Scientist: How does a nanobody grip a site made mostly of greasy helical side chains, bordered by charges and a loop with polar backbone? The target is the small subunit of exodeoxyribonuclease VII from Oscillospiraceae.

Target sequence: MRYNMSSELTIEELTAKLKSQLAKLEDNSIPLNEAMEVYREAAITLEQCYDSLDKAKGHLSDINEEIDKLRMKRDEL

Starting nanobody, numbered sequentially along its chain: EVQLVESGGGLVQPGGSLRLSCAASGVTFGNSIMGWFRQAPGKGREFVATHLAFLGVGRTNYADSVKGRFTISRDNAGNSVYLQMNSLRAEDTAVYYCLFITALPRGRGELYPYWGQGTQVTVSS

Folding the sequences together gives this model.
Amino acid sequence: MRYNMSSELTIEELTAKLKSQLAKLEDNSIPLNEAMEVYREAAITLEQCYDSLDKAKGHLSDINEEIDKLRMKRDEL
Amino acid sequence: EVQLVESGGGLVQPGGSLRLSCAASGVTFGNSIMGWFRQAPGKGREFVATHLAFLGVGRTNYADSVKGRFTISRDNAGNSVYLQMNSLRAEDTAVYYCLFITALPRGRGELYPYWGQGTQVTVSS
Repeated sequence: MRYNMSSELTIEELTAKLKSQLAKLEDNSIPLNEAMEVYREAAITLEQCYDSLDKAKGHLSDINEEIDKLRMKRDEL
Repeated sequence: EVQLVESGGGLVQPGGSLRLSCAASGVTFGNSIMGWFRQAPGKGREFVATHLAFLGVGRTNYADSVKGRFTISRDNAGNSVYLQMNSLRAEDTAVYYCLFITALPRGRGELYPYWGQGTQVTVSS
């Protein structure tokens, strides 16, 4: 099953979004209420970054596990 | 669970100084908003100062009534936030509460506020 990426942000897009949000938090001219909202949005963006990394790690782990199973099966034969 | 321990309150003369401390435990300090609110007798809780930290970015905000007299700071090593209070006035007399806000893991941006039990600051001759 192919992963459809056309509607989801890539890691590059997520990190760019996060950098923009961090720049807003550094802007001392923003009032507290706005800074709190940017903080909330940045926490969501960071969560999305971690989710993408976890999916990538999971795929690598699954692949390695399948390779090991195939190698063990072959060695037994 | 998050627990907050305030300290540093006391009795001081007008024009004096105090330093309040708030130590948070049960959480990694990095991405958080910590701050101070105060409550005088018969009044609601009033915003004093916040320190927002997120991925190495920090910013502070102050109530107009304390700007130039109070400074909030944070200990990078110890999960603590401080309030340096200078040029204290009788109107600063209140119970000062520490506030700690963090995002729930996988909470889709939901922020959880935690409050300390408070420390008394009394400014009197």

Colleague: It has to bury those oily surfaces without leaving polar groups unpartnered. All the structures and binding effects here come from computer modelling, not measurement.

Scientist: Take I33T+L55Y+R106Q. In the binder, CDR1's Ile33 lies against target Met36 and Tyr39, and CDR2's Leu55 against Leu18, Leu22 and Leu46. CDR3's Arg106 makes a salt bridge to Asp51 and a backbone hydrogen bond to Glu47. How would engagement change?

Colleague: It is predicted to weaken sharply, and the complex can't be modelled reliably. Adding polarity at two greasy contacts may be responsible, but the substitutions can't be separated.

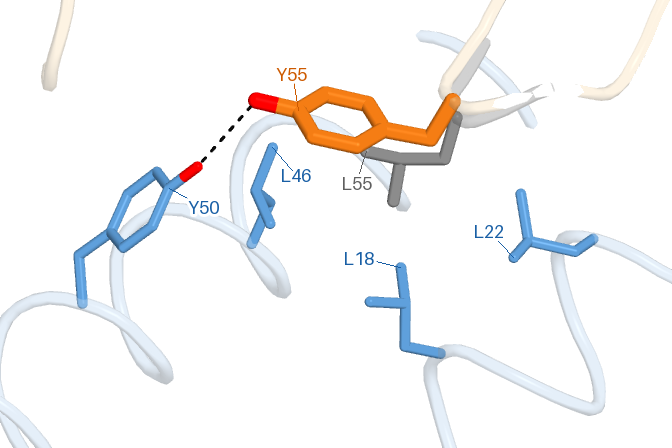
L55Y beside target Leu18, Leu22, Leu46 and Tyr50, with the old side chain gray, the new one orange and target residues blue. The close-ups each come from a single predicted structure, whose polar contacts are dashed; the text goes by what most predictions agree on, which may be fewer bonds.

Scientist: Binder Arg59, in CDR2, hydrogen-bonds to the backbone of target Leu25, Asp27 and Ile30 and rests against Leu25 and Ala35. Any binding penalty from R59Y+R106A?

Colleague: Yes, a predicted penalty. The binder shifts, putting its Tyr59 against target Lys19, while its Ala106 only grazes Glu47. Losing both arginines' polar anchors may let it slide.

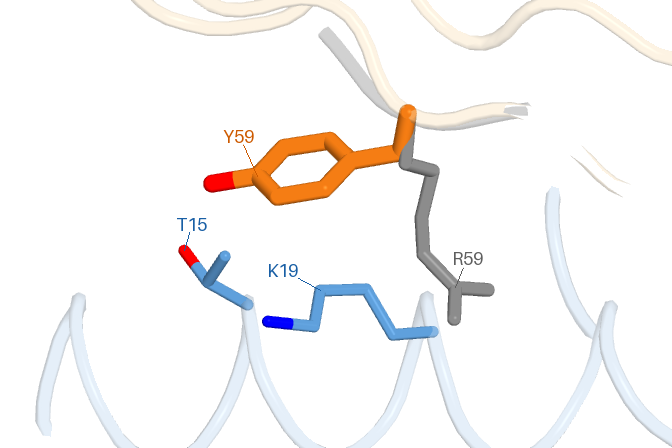
R59Y near target Thr15 and Lys19, with the old binder laid onto the new pose.

Scientist: Does I33V+G58S+R59Y make a better binder? It changes Ile33 and Arg59 again, plus CDR2's Gly58, which has no steady target contact.

Colleague: By prediction, yes, and it becomes the current lead. Binder Val33 keeps the Met36 and Tyr39 contacts. Tyr59 lies along target Asn28, Ile30, Leu32 and Ala35, hydrogen-bonding to the Ile30 and Leu32 backbone, while binder Ser58 and Thr60 gain backbone hydrogen bonds to Asn28. Tyrosine's ring and hydroxyl seem to suit this partly greasy loop, though the previous variant suggests that depends on the accompanying substitutions.

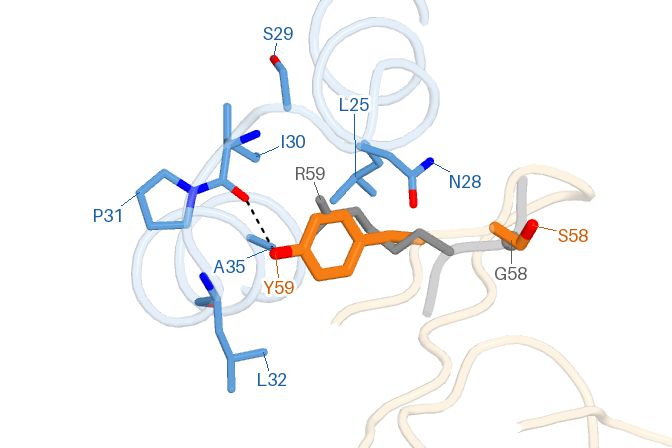
R59Y and G58S beside target Leu25, Asn28, Ile30, Leu32 and Ala35.

Scientist: Is it true that L55S alone would leave binding unaffected? That removes the binder leucine nestled among target Leu18, Leu22 and Leu46.

Colleague: No, predicted binding drops steeply. Binder Ser55 only brushes Leu22. A short, polar side chain probably leaves that leucine cluster uncovered.

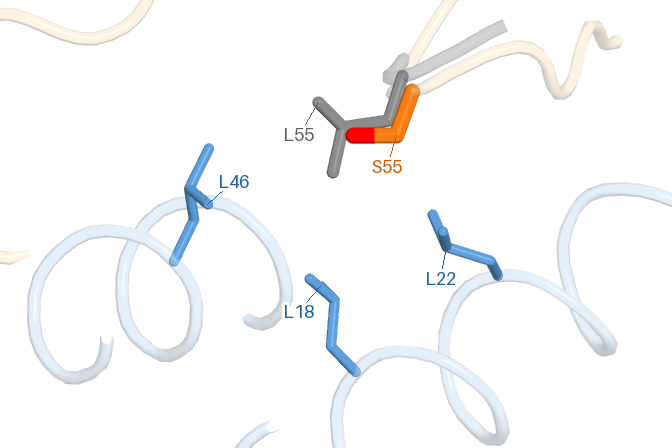
L55S beside target Leu18, Leu22 and Leu46.

Scientist: In CDR2, Thr50 touches target Leu32, and Leu52 touches Leu25, Ala35 and Tyr39. What would T50V+L52Y do to engagement?

Colleague: The prediction is much weaker engagement, with no trustworthy placement of the binder. I suspect tyrosine is too bulky for the space Leu52 fills, though this pair alone can't establish that.

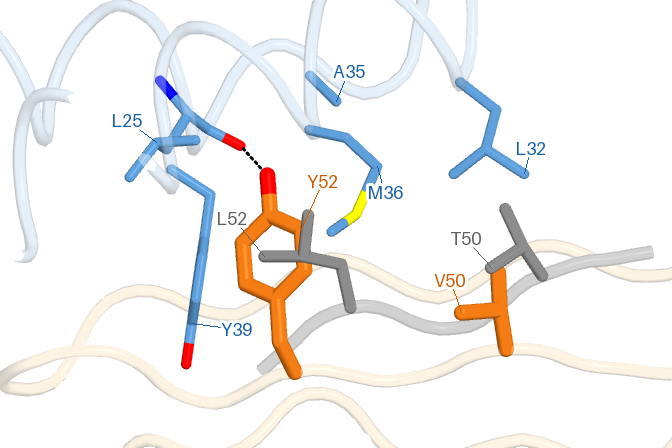
L52Y and T50V near target Leu25, Leu32, Ala35, Met36 and Tyr39.

Scientist: Is there a cost to T50V+R106A? In the current lead, Thr50 meets target Leu32, and Arg106 has its backbone hydrogen bond to Glu47.

Colleague: None; it's a predicted bonus, and this becomes the current lead. Binder Val50 stays against Leu32, plausibly a better match with a methyl replacing the hydroxyl. Binder Ala106 has no steady contact, but Ala103 gains packing and a backbone hydrogen bond with target Tyr39. Either substitution could be responsible. Valine's tolerance here also points to L52Y as the previous variant's problem.

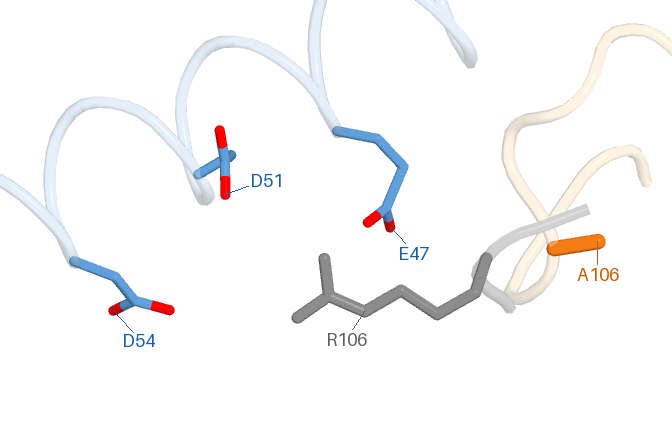
R106A near target Glu47, Asp51 and Asp54.

Scientist: Does G30S+L104P+R108G improve the binder? CDR3's Leu104 rests on target Ala43, while CDR1's Gly30 and CDR3's Arg108 have no steady partners.

Colleague: No, it is predicted to be worse. Binder Ser30 makes no steady contact, Pro104 leaves Ala43, and Gly108 only skims Ile44. Binder Ala103 also loses its packing against Tyr39, so CDR3 may be changing shape.

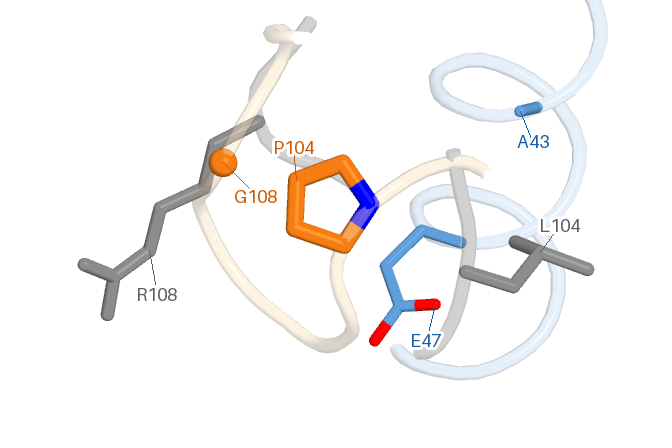
L104P and R108G near target Ala43 and Glu47.

Scientist: Would L104P+R108G, with binder Gly30 left alone, leave binding as it is?

Colleague: No, computed binding falls far below the current lead's. Binder Pro104 touches Ala43, but the pose moves, parting binder Ile101 from Met36 and Ala103 from Tyr39. Proline restricts a backbone and glycine loosens it, so either could distort CDR3. G30S apparently softens the damage, for reasons the contacts don't reveal.

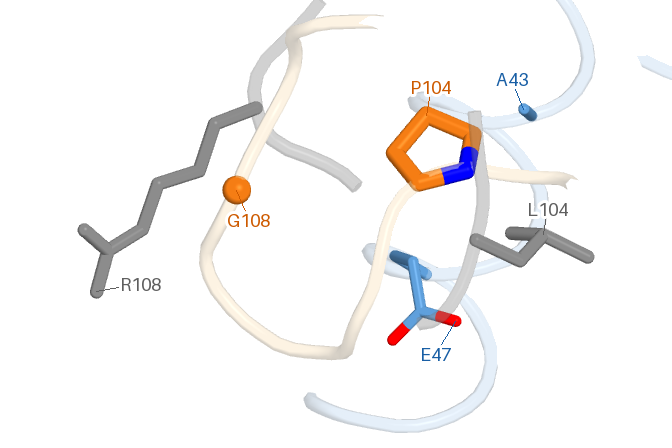
L104P and R108G, without G30S, near target Ala43 and Glu47.

Scientist: CDR2's Phe54 reaches target Leu22, Leu25, Tyr39, Ala42, Ala43 and Leu46. In CDR3, Pro105 has no steady contact, and Gly109 grazes Arg40 and Ile44. How would F54Y+P105Y+G109M affect engagement?

Colleague: It weakens in the model. Binder Tyr105 reaches Glu47, and Met109 meets Ala43, Ile44 and Glu47. But Tyr54 loses the target leucines, and binder Ser58 and Thr60 lose hydrogen bonds to Asn28. A hydroxyl may sit poorly in that oily pocket, outweighing the added CDR3 contacts.

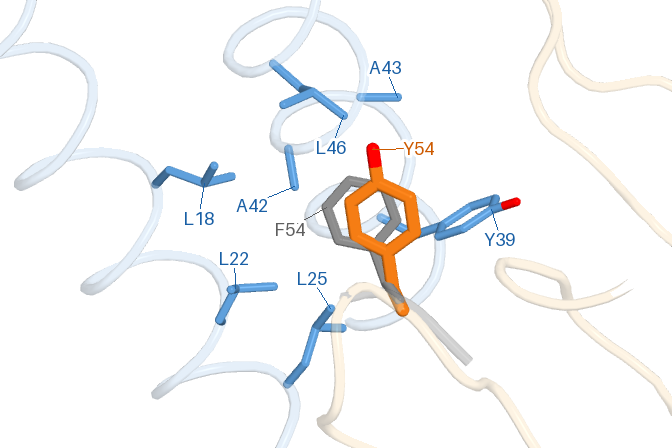
F54Y among target Leu18, Leu22, Leu25, Tyr39, Ala42, Ala43 and Leu46.

Scientist: Any penalty from P113K? That CDR3 proline makes no steady contact with the target.

Colleague: None; the model gives a bonus, making this the current lead. Binder Lys113 has no steady contact either, but Ala106 now settles against target Ala43. The effect is probably indirect, with proline's removal letting CDR3 adjust.

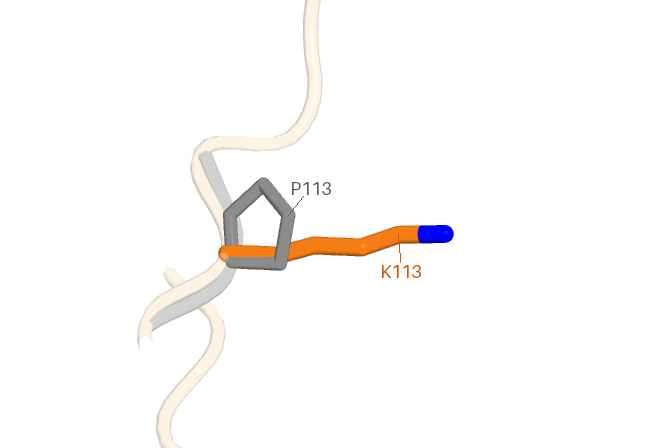
P113K, with no target residue close enough to be drawn.

Scientist: Does L52P+I101L give a better binder? Binder Leu52 now contacts target Leu25 and Tyr39, and CDR3's Ile101 contacts Met36.

Colleague: No, a far worse one by prediction, without a credible bound arrangement. Proline could disrupt the CDR2 backbone, though I101L may contribute. Both variants replacing Leu52 fare badly, suggesting that leucine's fit matters.

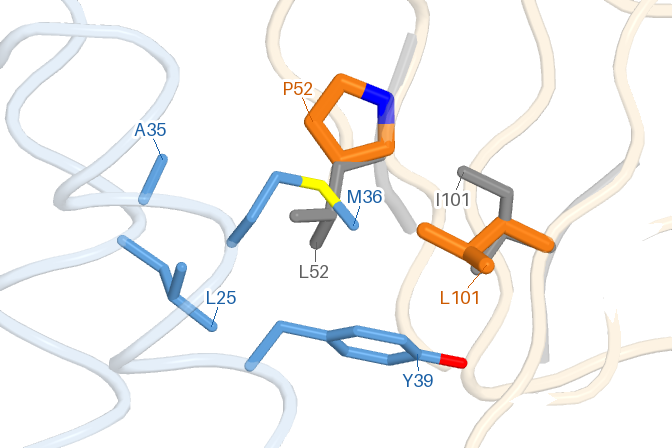
L52P and I101L near target Leu25, Ala35, Met36 and Tyr39, with the variant laid onto the earlier design's pose.

Scientist: CDR1's Asn31 makes a backbone hydrogen bond to target Tyr39, and binder Gly109 lightly touches Arg40 and Ile44. Is binding indifferent to N31Y+G109E?

Colleague: No, it is expected to drop heavily. Binder Tyr31 keeps the bond and adds packing with Tyr39, Ala43 and Leu46, while Glu109 only grazes Arg40. Those contacts don't explain the loss. CDR3 may need glycine's flexibility, but that is a guess.

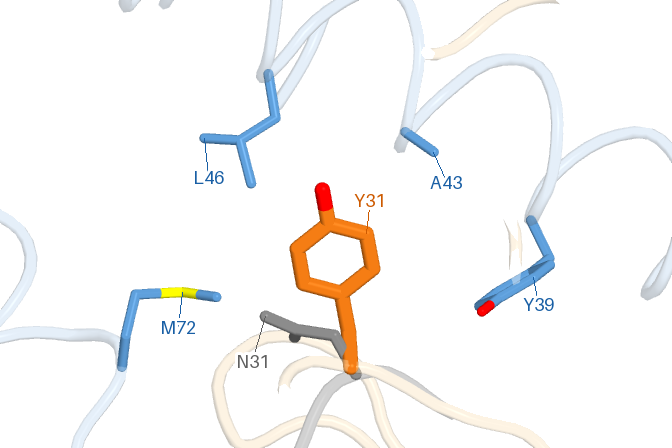
N31Y near target Tyr39, Ala43, Leu46 and Met72, with the old binder laid onto the new pose.

Scientist: How would engagement respond to N31T+F54I+S58A? That alters the binder's Asn31 at Tyr39, its Phe54 in the pocket, and its Ser58, with the backbone bond to Asn28.

Colleague: Modelled engagement is much weaker. Binder Thr31 and Ala58 lose those hydrogen bonds, and Ile54 retains only target Leu22 and Ala42. Isoleucine probably can't span the pocket as a flat ring does, though all three changes could matter.

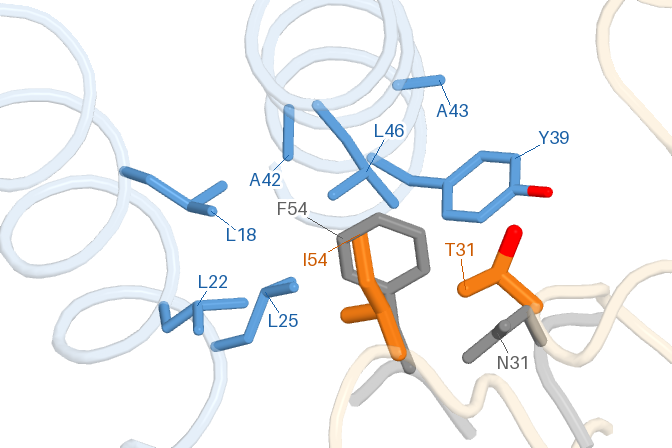
F54I and N31T near target Leu22, Leu25, Tyr39, Ala42, Ala43 and Leu46.

Scientist: Does N31S+L111I carry a penalty? Besides Asn31, it changes CDR3's Leu111, which lies against target Tyr39 and Arg40.

Colleague: Yes, the model predicts one. Binder Ser31 preserves the backbone bond, but Ile111 keeps only Arg40, and binder Ala106 leaves Ala43. Branching closer to the backbone may keep isoleucine from reaching Tyr39, although N31S can't be excluded.

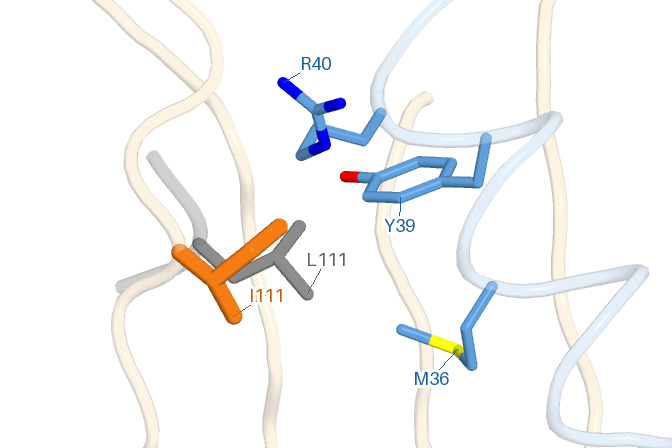
L111I beside target Met36, Tyr39 and Arg40.

Scientist: In CDR3, Thr102 just brushes target Tyr39, as Gly109 does Arg40 and Ile44. Is T102D+G109L an improvement?

Colleague: No, it is computed to be far worse. Binder Asp102 has no steady contact, and Leu109 moves against Tyr39. Binder Leu52 gains Ala35 and Met36, but it and Phe54 lose Leu25, and Ile101 loses Met36. An unpaired charge or added bulk could be disturbing the fit.

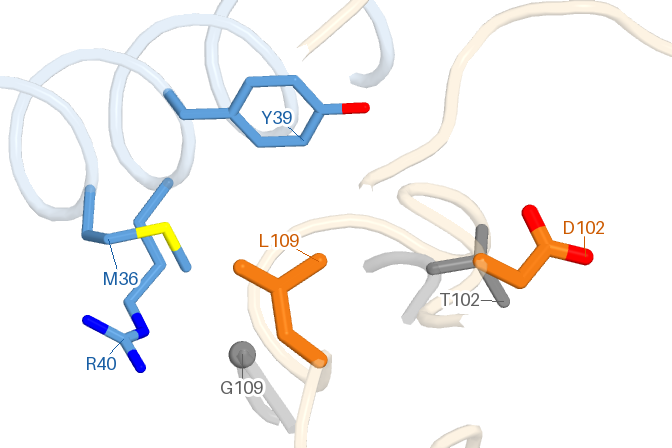
G109L and T102D near target Met36, Tyr39 and Arg40, with the old binder laid onto the new pose.

Scientist: Would F54V+T102V+A106R leave binding unchanged? Alongside Phe54 and Thr102, it replaces binder Ala106, which now touches target Ala43, Ile44 and Glu47 and makes a backbone hydrogen bond to Glu47.

Colleague: No, predicted binding drops. Binder Val54 keeps Leu22, Leu25 and Tyr39 but misses Ala42, Ala43 and Leu46. Val102 still only brushes Tyr39, and Arg106 retains just the backbone bond. Lost packing at positions 54 and 106 is a plausible cause.

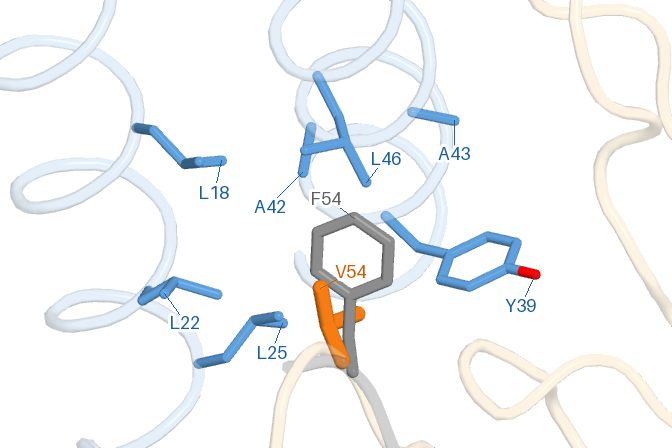
F54V among target Leu22, Leu25, Tyr39, Ala42, Ala43 and Leu46.

Scientist: How would S32W+F54I change engagement? CDR1's Ser32 makes only glancing contact with target Tyr39, while Phe54 spans its pocket.

Colleague: It weakens greatly in the prediction. Binder Trp32 gains no real contact for its size, and Ile54 loses Leu25, Ala43 and Leu46. Binder Thr60 and Ala103 also each lose a hydrogen bond. An underfilled pocket again seems likely, perhaps compounded by tryptophan's bulk.

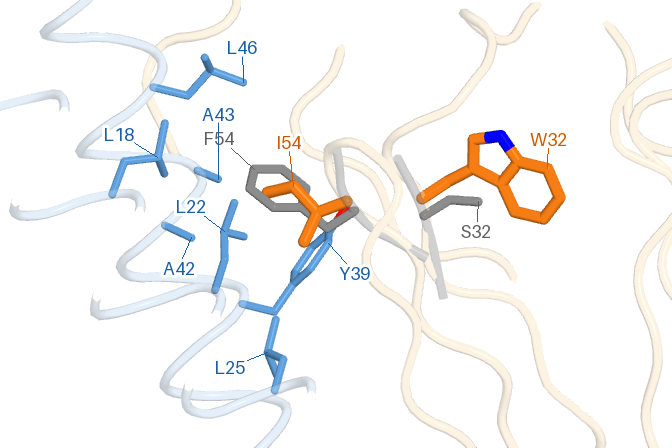
F54I and S32W near target Leu22, Leu25, Tyr39, Ala42, Ala43 and Leu46.

Scientist: Which design comes out best overall?

Colleague: The one carrying I33V+T50V+G58S+R59Y+R106A+P113K. It is predicted to bind far better than the start, with moderate confidence in the modelled interface.

Its sequence: EVQLVESGGGLVQPGGSLRLSCAASGVTFGNSVMGWFRQAPGKGREFVAVHLAFLGVSYTNYADSVKGRFTISRDNAGNSVYLQMNSLRAEDTAVYYCLFITALPAGRGELYKYWGQGTQVTVSS

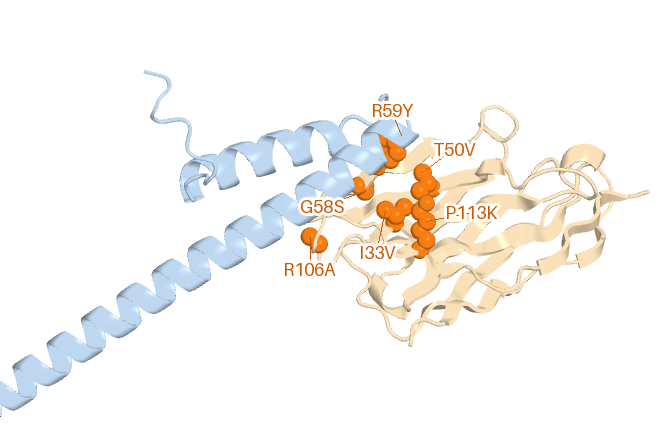
The whole final complex, with the target pale blue, the binder pale orange and side chains that differ from the start as orange spheres.

Scientist: So what does this target want from a binder?

Colleague: The predictions favor a hydrophobic CDR2 fitted to the target's helices: Leu55 against Leu18, Leu22 and Leu46, Phe54 spanning from Leu22 to Leu46, and Leu52 between Leu25 and Tyr39. Compact binder valines suit position 33, at Met36 and Tyr39, and position 50, at Leu32. At the target's loop, they favor binder Tyr59 packing and bonding to the backbone, with Ser58 and Thr60 bonding to Asn28.

Target Tyr39 is a hub, hydrogen-bonded by binder Asn31 and Ala103 and flanked by Leu111. In CDR3, the predictions also favor Ile101 against Met36, Leu104 and a small Ala106 against Ala43, and lysine over proline at 113.

They argue most directly against a small polar residue at binder position 55. They also discourage replacing Phe54, Leu52 or Gly109, or pairing proline at 104 with glycine at 108, though that evidence comes from combined substitutions. Extra contacts at the edge seem to offer little when the central fit suffers.